# Substitutions in a minibinder against an NlpE-like protein

The target is an NlpE-like protein from Breznakibacter xylanolyticus.

Target sequence: MFLGITMMLAFFPVSLSSQQDELTARCAGCFMSPYITTGQAMKAFLTGDEVAEFHTSLYAGNIYRIAACSQEAGNIIFSVYDKNRRLLFDSKKTVNAEYWDFKVEGSLECIIEARLNEQKLHSGVVLVMIGFKSLLN

Starting binder: REVEYEVENGRISFYIERDEDDGELYLVAVAEYNDDGGDPDDPDYRLDTQPPIEQAEEALDNLRDIYGLDENDDALDELLR

Folding the sequences together gives this model.
Amino acid sequence: MFLGITMMLAFFPVSLSSQQDELTARCAGCFMSPYITTGQAMKAFLTGDEVAEFHTSLYAGNIYRIAACSQEAGNIIFSVYDKNRRLLFDSKKTVNAEYWDFKVEGSLECIIEARLNEQKLHSGVVLVMIGFKSLLN
Amino acid sequence: REVEYEVENGRISFYIERDEDDGELYLVAVAEYNDDGGDPDDPDYRLDTQPPIEQAEEALDNLRDIYGLDENDDALDELLR
């Protein structure tokens, strides 16, 4: 089917584009105190039905915030799966919220997928950022 | 008040909580899962997601779809009142 298009995403530093700088700054605004970014981020240019995939681990003792940002809210749909690909969260019906907060007890290896909202745009940049708030404060 | 559902290899529960740090109300959805054959009272992991109450109806509809919950069950709607 469409398994021949697997996008290998690497974490690149933000390029020199001023539009890229604005996206990063706006997305970082999702992590105002008491949240702190983990430094984990994924940036990708997507077209059509392409899916960007990012693996991370969440640990007890924190509330994690996962933000999926683009030029406008609602441009990106993101999903969170466990390691067995059981769906844990999907932003499709939550009015295109740019972030969602998760608290874990135990350890959770998860997969974050981001894709364009095809009803709004055909191509665009997505930036996924992760941050946390410590429950030990 | 808490509403609880058994699902395949897990348990989903919902309640309303006020966050002591910001004073806002949240709908808390708790997913607790095991690998096949695990004990539902001793889950492998627990995941909470906490939409603010003003977004709770849309979040609830989404969570029903994600966890395969019965859309005709009014217990969750009553929780939001």

All the structures and outcomes here are model predictions, and none is an experimental measurement.

## L47Y

With L47Y, predicted binding is reduced. In the parent sequence (the best design so far), Leu47 on the binder's fourth strand rests against the target's Leu88 and Phe102. The mutant cannot be placed with confidence, so its contacts are unknown. A larger, hydroxyl-tipped ring may fit this greasy patch poorly.

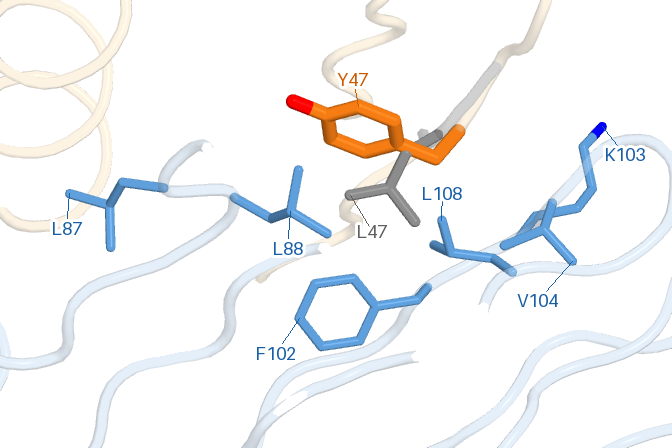
L47Y near target Leu88 and Phe102, with the old side chain gray, the new one orange and target residues blue. In every panel, a dashed line is a polar contact in that particular model; only those that persist from model to model count as bonds in the text.

## Y45F

Y45F is predicted to be harmful. On the same binder strand, Tyr45 hydrogen-bonds to the target's Asp82 and lies against that residue and Leu108. Phenylalanine keeps the ring but lacks the hydroxyl, and the mutant has no reliable pose. The bond to the carboxylate probably helps anchor the strand.

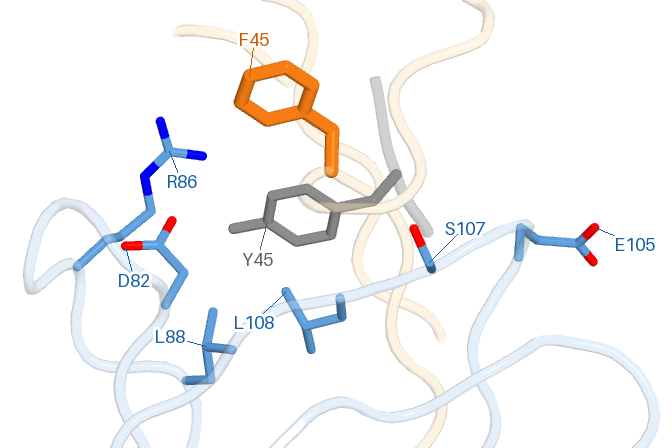
Y45F with target Asp82, Leu88 and Leu108.

## Q50G

Predicted binding is improved by Q50G, which enters the parent sequence. Gln50, on the binder's fourth strand, only grazes target Ile63, Asp101 and Lys103, and glycine just brushes Trp100. Elsewhere, binder Asp61 loses its salt bridge to Lys93, Asn62 its packing on Thr94, and Tyr67 its hydrogen bond to the Leu88 backbone. The contacts do not explain the gain.

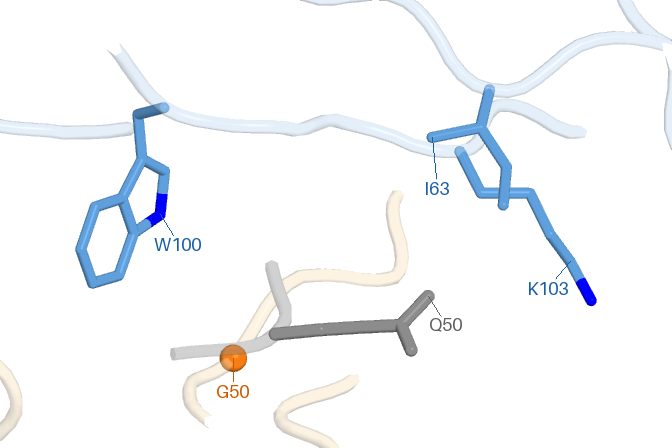
Q50G with target Ile63, Trp100 and Lys103.

## D48N and D61Y

Together, D48N and D61Y sharply reduce predicted binding. The binder's Asp48 pairs backbone to backbone with the target's Lys103 and packs against it, while Asp61, on the first helix, has only slight contact with Lys93. The mutant gives no trustworthy pose. Each substitution removes a negative charge near a lysine, but their effects cannot be separated.

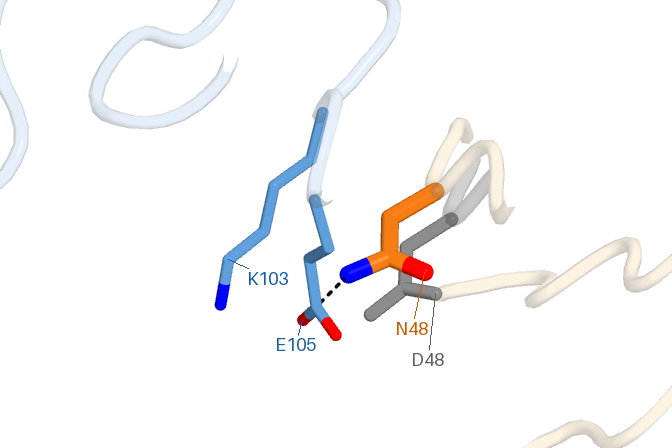
D48N with target Lys103 and Glu105.

## D44T and Y67F

The combination of D44T and Y67F is predicted to be helpful, and both are carried forward. On the binder's fourth strand, Asp44 has no steady target contact, whereas threonine skims Glu105, Gly106 and Ser107. Helix position 67 lightly touches the target's Leu88 with either ring.

Binder Asp19 gains a salt bridge to Lys133. Binder Asp35 trades a hydrogen bond to Asn84 for packing on Lys83, and comes close to the like-charged Asp82. Neither substitution can be credited alone.

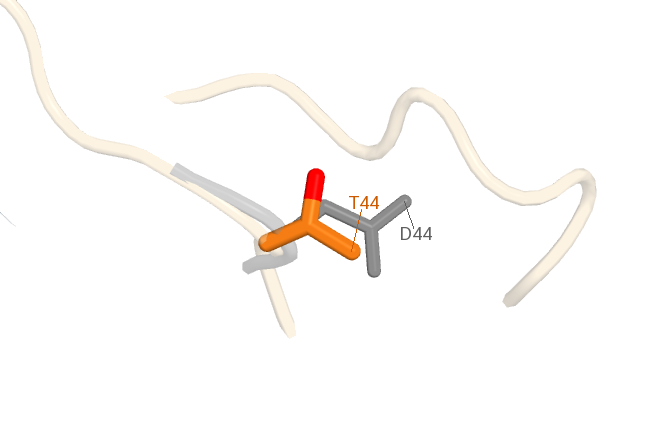
D44T, with no target residue near enough to draw.

## E58Q

Predicted binding falls steeply with E58Q. Neither glutamate nor glutamine makes steady target contact from this spot on the binder's first helix. Binder Tyr33 and Asp35 come away from target Leu88 and Lys83, respectively, while Asn34 gains a backbone hydrogen bond to Arg86. The effect seems indirect, and its size is unexplained.

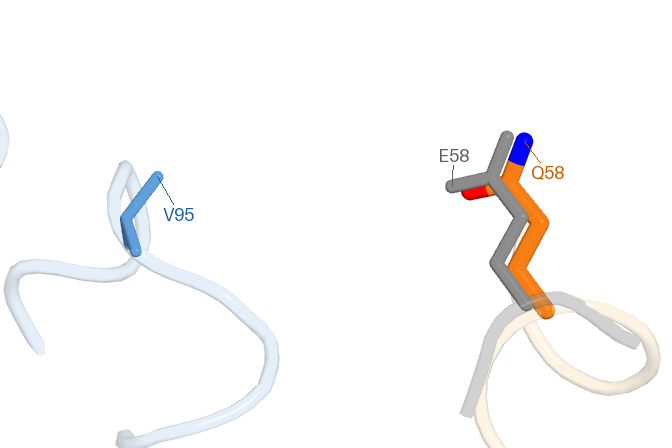
E58Q with target Val95.

## E8S

E8S is predicted to be very harmful. Glu8, in a binder loop, has a backbone hydrogen bond with the target's Arg86, while serine makes no lasting contact. Binder Asn34 picks up a backbone bond to Arg86, and Asp35 leaves Lys83 and Asn84. An acidic residue may help hold these loops by the positively charged arginine.

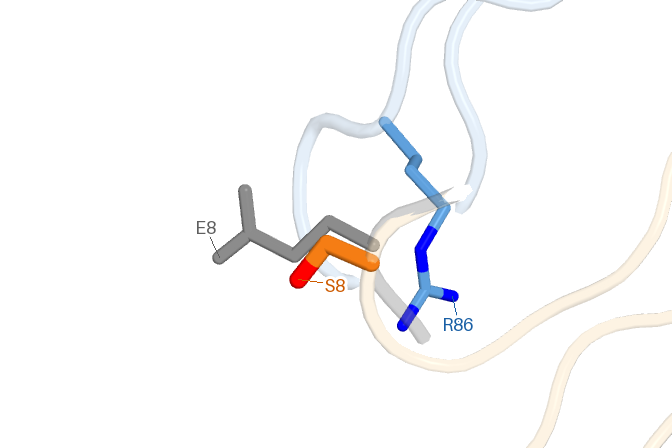
E8S with target Arg86.

## D21Q and P51W

Combining D21Q with P51W greatly reduces predicted binding. In the parent sequence, loop residue Asp21 forms a salt bridge with the target's Lys133, and Pro51, on the fourth strand, sits against Trp100. No dependable pose emerges for the mutant. The lost charge, the bulky indole or both could be responsible.

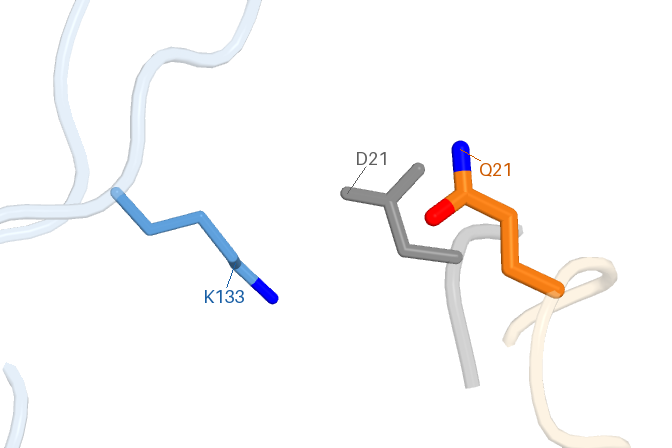
D21Q with target Lys133, the mutant overlaid on the parent's pose.

## D21Y and L47V

Predicted binding is reduced when D21Y accompanies L47V. Binder Tyr21 gives up the salt bridge and hardly reaches the target's Lys133. The shorter Val47 keeps target Phe102 but exchanges Leu88 for Val104, and binder Tyr33 also slips off Leu88. Thinner hydrophobic cover there could contribute, though this mutant cannot apportion the loss.

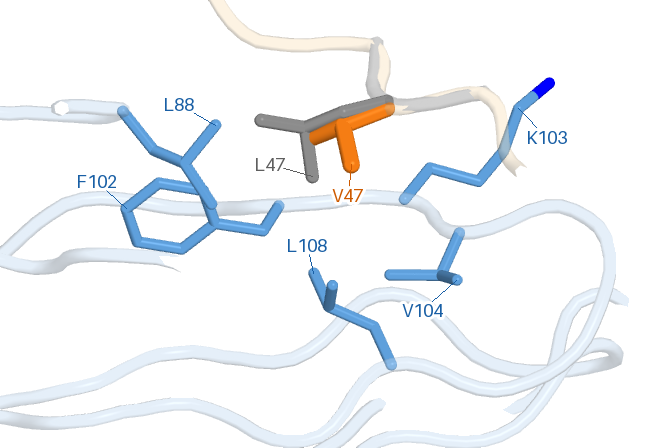
L47V with target Leu88, Phe102 and Val104.

## I66L

For I66L, predicted binding is much reduced. Ile66, on the binder's first helix, nestles against target Leu87, Leu88 and Phe89, and the leucine mutant has no credible pose. The side chains are equally large and similarly hydrophobic, which suggests that the fit depends on where the chain branches.

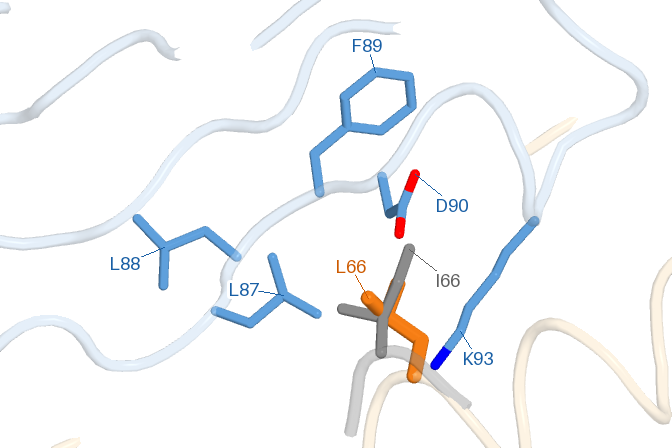
I66L beside the target stretch from Leu87 to Asp90.

## Y45H

Y45H is predicted to do considerable harm. Binder Tyr45 hydrogen-bonds to the target's Asp82 and packs against Asp82, Leu88 and Leu108. With histidine, the binder's position becomes uncertain. Histidine can donate a hydrogen bond but is shorter and more polar. Taken with Y45F, this suggests a need for both tyrosine's ring and its far-reaching hydroxyl.

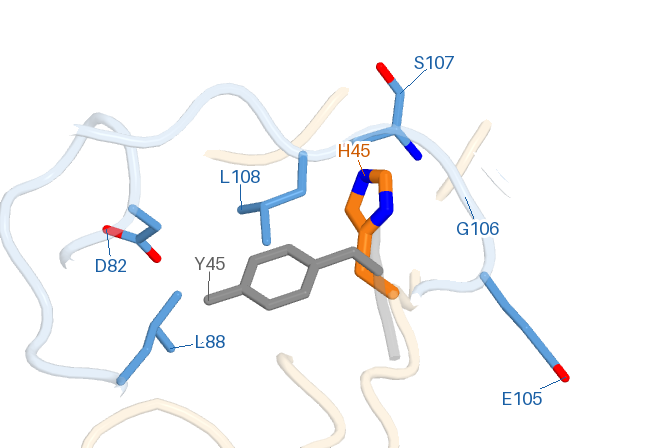
Y45H with target Asp82, Leu88 and Leu108, the mutant overlaid on the parent's pose.

## D21Y

On its own, D21Y reduces predicted binding. The binder loop swaps its salt bridge with target Lys133 for packing on Leu135 and a hydrogen bond to that residue's backbone. Binder Tyr33 again leaves Leu88. The new contacts apparently fail to make up for the losses. Since D21Y is unfavorable alone, the earlier double mutant says little about Val47.

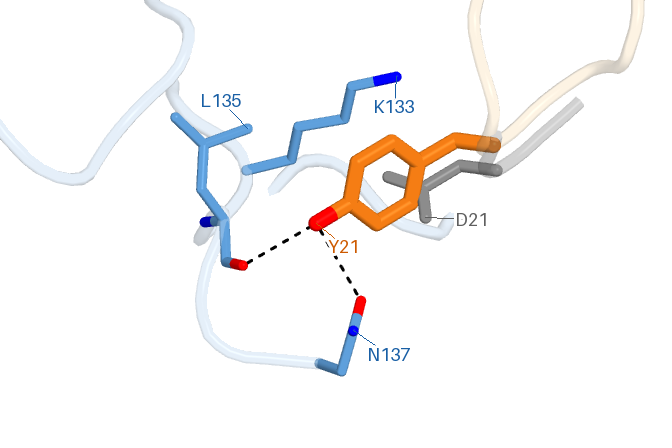
D21Y with target Lys133, Leu135 and Asn137.

## D19V and D35N

D19V with D35N leaves predicted binding far lower. Asp19, on the binder's second strand, forms a salt bridge with target Lys133. Loop residue Asp35 packs on Lys83 and has a backbone hydrogen bond with Asn84, despite lying near the like-charged Asp82.

Neither replacement holds a steady contact, and the binder shifts, also breaking the salt bridges from its Asp21 to Lys133 and its Asp36 to Lys83. Less negative charge near these lysines is a plausible cause, though neither substitution is isolated.

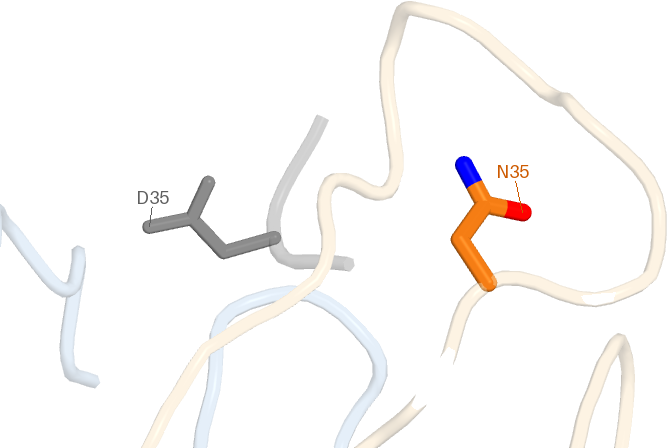
D35N, with the parent overlaid on the new pose and no target residue near enough to draw.

## D48T

D48T improves predicted binding and joins the parent sequence. Binder Thr48 keeps the backbone pairing and packing with the target's Lys103, but loses aspartate's salt bridge to it. Binder Arg46 gains a salt bridge to Glu105, while Asp19 loses its bridge to Lys133 and Asn62 its hydrogen bond to Thr94.

Threonine is branched at its beta carbon and favors strands, so it may steady the pairing. Negative charge at position 48 appears dispensable.

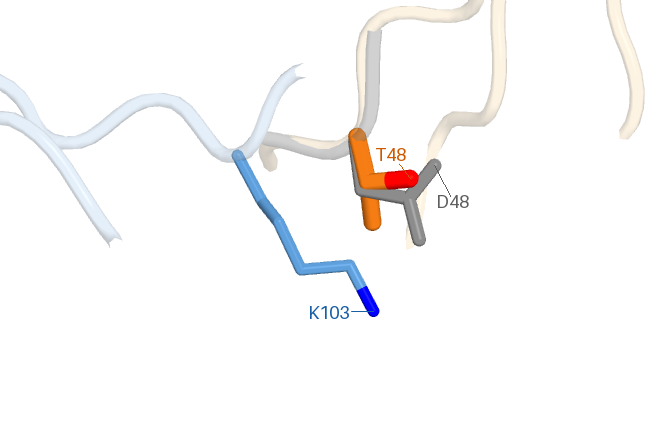
D48T with target Lys103.

## Y33S and F67I

The pair Y33S and F67I is predicted to be highly damaging. Tyr33, on the binder's third strand, lies across target Arg86 and Leu88, and helix residue Phe67 brushes Leu88. The mutant cannot be positioned reliably. Removing both rings probably strips packing from around that leucine, but each one's share is unknown.

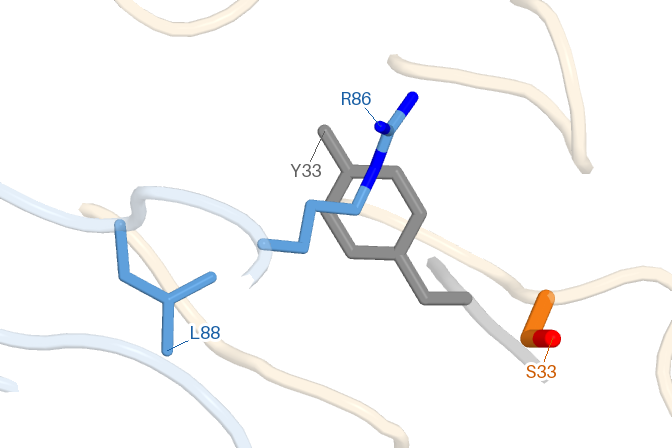
Y33S with target Arg86 and Leu88, the mutant overlaid on the parent's pose.

## P51Y

With P51Y, predicted binding is improved, and the mutant becomes the parent sequence. Binder Pro51 packs only on the target's Trp100, whereas tyrosine also reaches Phe89. Binder Tyr45 adds packing on Gly106 and Thr49 on Phe102. Asn34 gains a backbone hydrogen bond to Arg86 as Asp35 withdraws from Asp82, Lys83 and Asn84.

A ring spanning the target's aromatic side chains is a likely source of the gain. The earlier tryptophan may have been too large, but it came with D21Q, so that remains open.

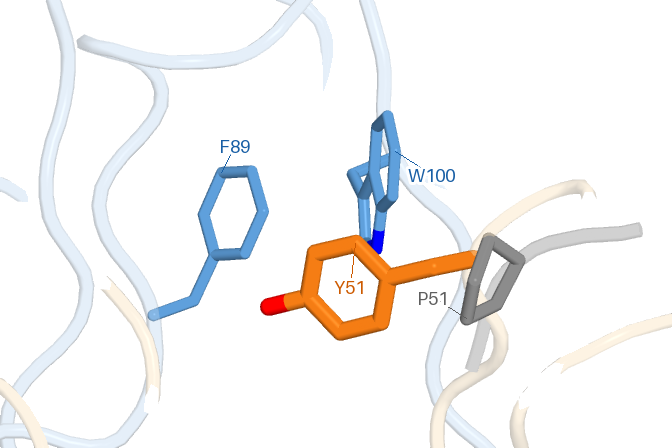
P51Y with target Phe89 and Trp100.

## F67S

Predicted binding drops heavily with F67S. Binder Phe67 only skims target Leu87 and Leu88, and serine has no steady contact. Other binder residues let go too: Asn34 of Arg86, Thr48 of its packing on Lys103, and Gln55 of Val95. So wide an effect suggests that the ring supports the binder's own fold or holds its helix in place.

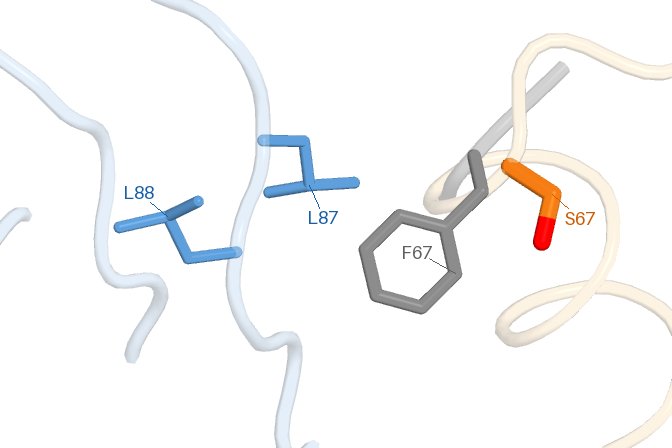
F67S with target Leu87 and Leu88.

## A31T

A31T leaves predicted binding essentially unchanged, and the parent sequence keeps alanine. Both residues make only glancing contact with the target's Leu88 from the binder's third strand. There seems to be room for threonine here, but little for it to gain.

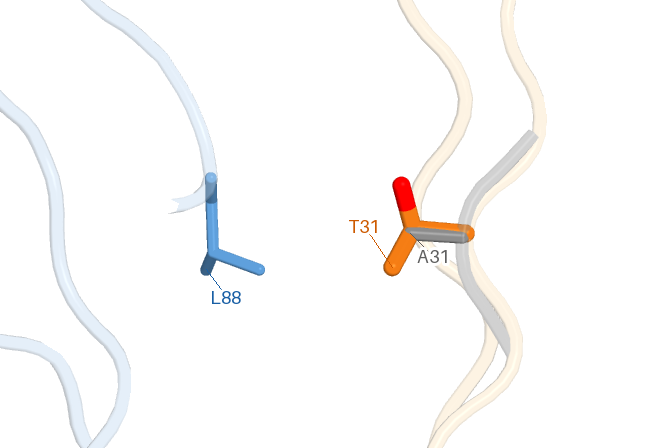
A31T with target Leu88.

## L47A

L47A is predicted to be severely harmful. Binder Leu47 packs against target Leu88 and Phe102, and the alanine mutant yields no convincing pose. A methyl group probably leaves a gap between them. With tyrosine also unfavorable, a medium-sized aliphatic side chain looks like the best match.

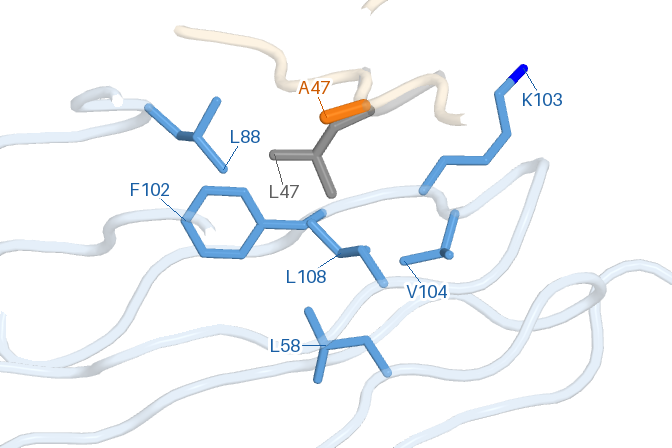
L47A with target Leu88, Phe102 and Val104, the mutant overlaid on the parent's pose.

## The resulting design

The best design is the P51Y mutant, which also carries D44T, D48T, Q50G and Y67F. Its predicted binding is greatly improved over the starting binder, and its interface is modelled with confidence.

Final binder: REVEYEVENGRISFYIERDEDDGELYLVAVAEYNDDGGDPDDPTYRLTTGYPIEQAEEALDNLRDIFGLDENDDALDELLR

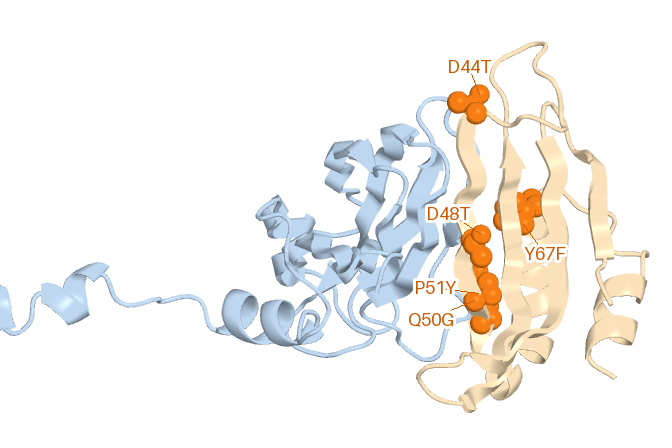
The final complex, with the target pale blue, the binder pale orange and side chains that differ from the start as orange spheres.

## What this target wants

The predictions favor a binder strand that pairs with the target's Lys103 and Glu105 through the backbones of binder residues 48 and 46. Threonine is preferred to aspartate at 48, and Arg46 adds a salt bridge to Glu105. Along that strand, the favored side chains are tyrosine at 45 for target Asp82, leucine at 47 for Leu88 and Phe102, and tyrosine at 51 for Phe89 and Trp100. Binder Thr49 hydrogen-bonds to Trp100 and the Asp101 backbone.

The target's Leu88 is a hydrophobic hub, also covered by binder Tyr33 and Ile66. The models prefer isoleucine at 66 and an aromatic ring at 67, while binder Asn62 ties the helix to the target's Asp90 backbone.

The predictions argue against replacing the binder's Tyr45, greatly enlarging or shrinking Leu47, swapping Ile66 for leucine, or making position 67 small and polar. They also favor keeping binder Glu8, Asp21 and Glu58, even though these lie outside the main contacts of the final interface.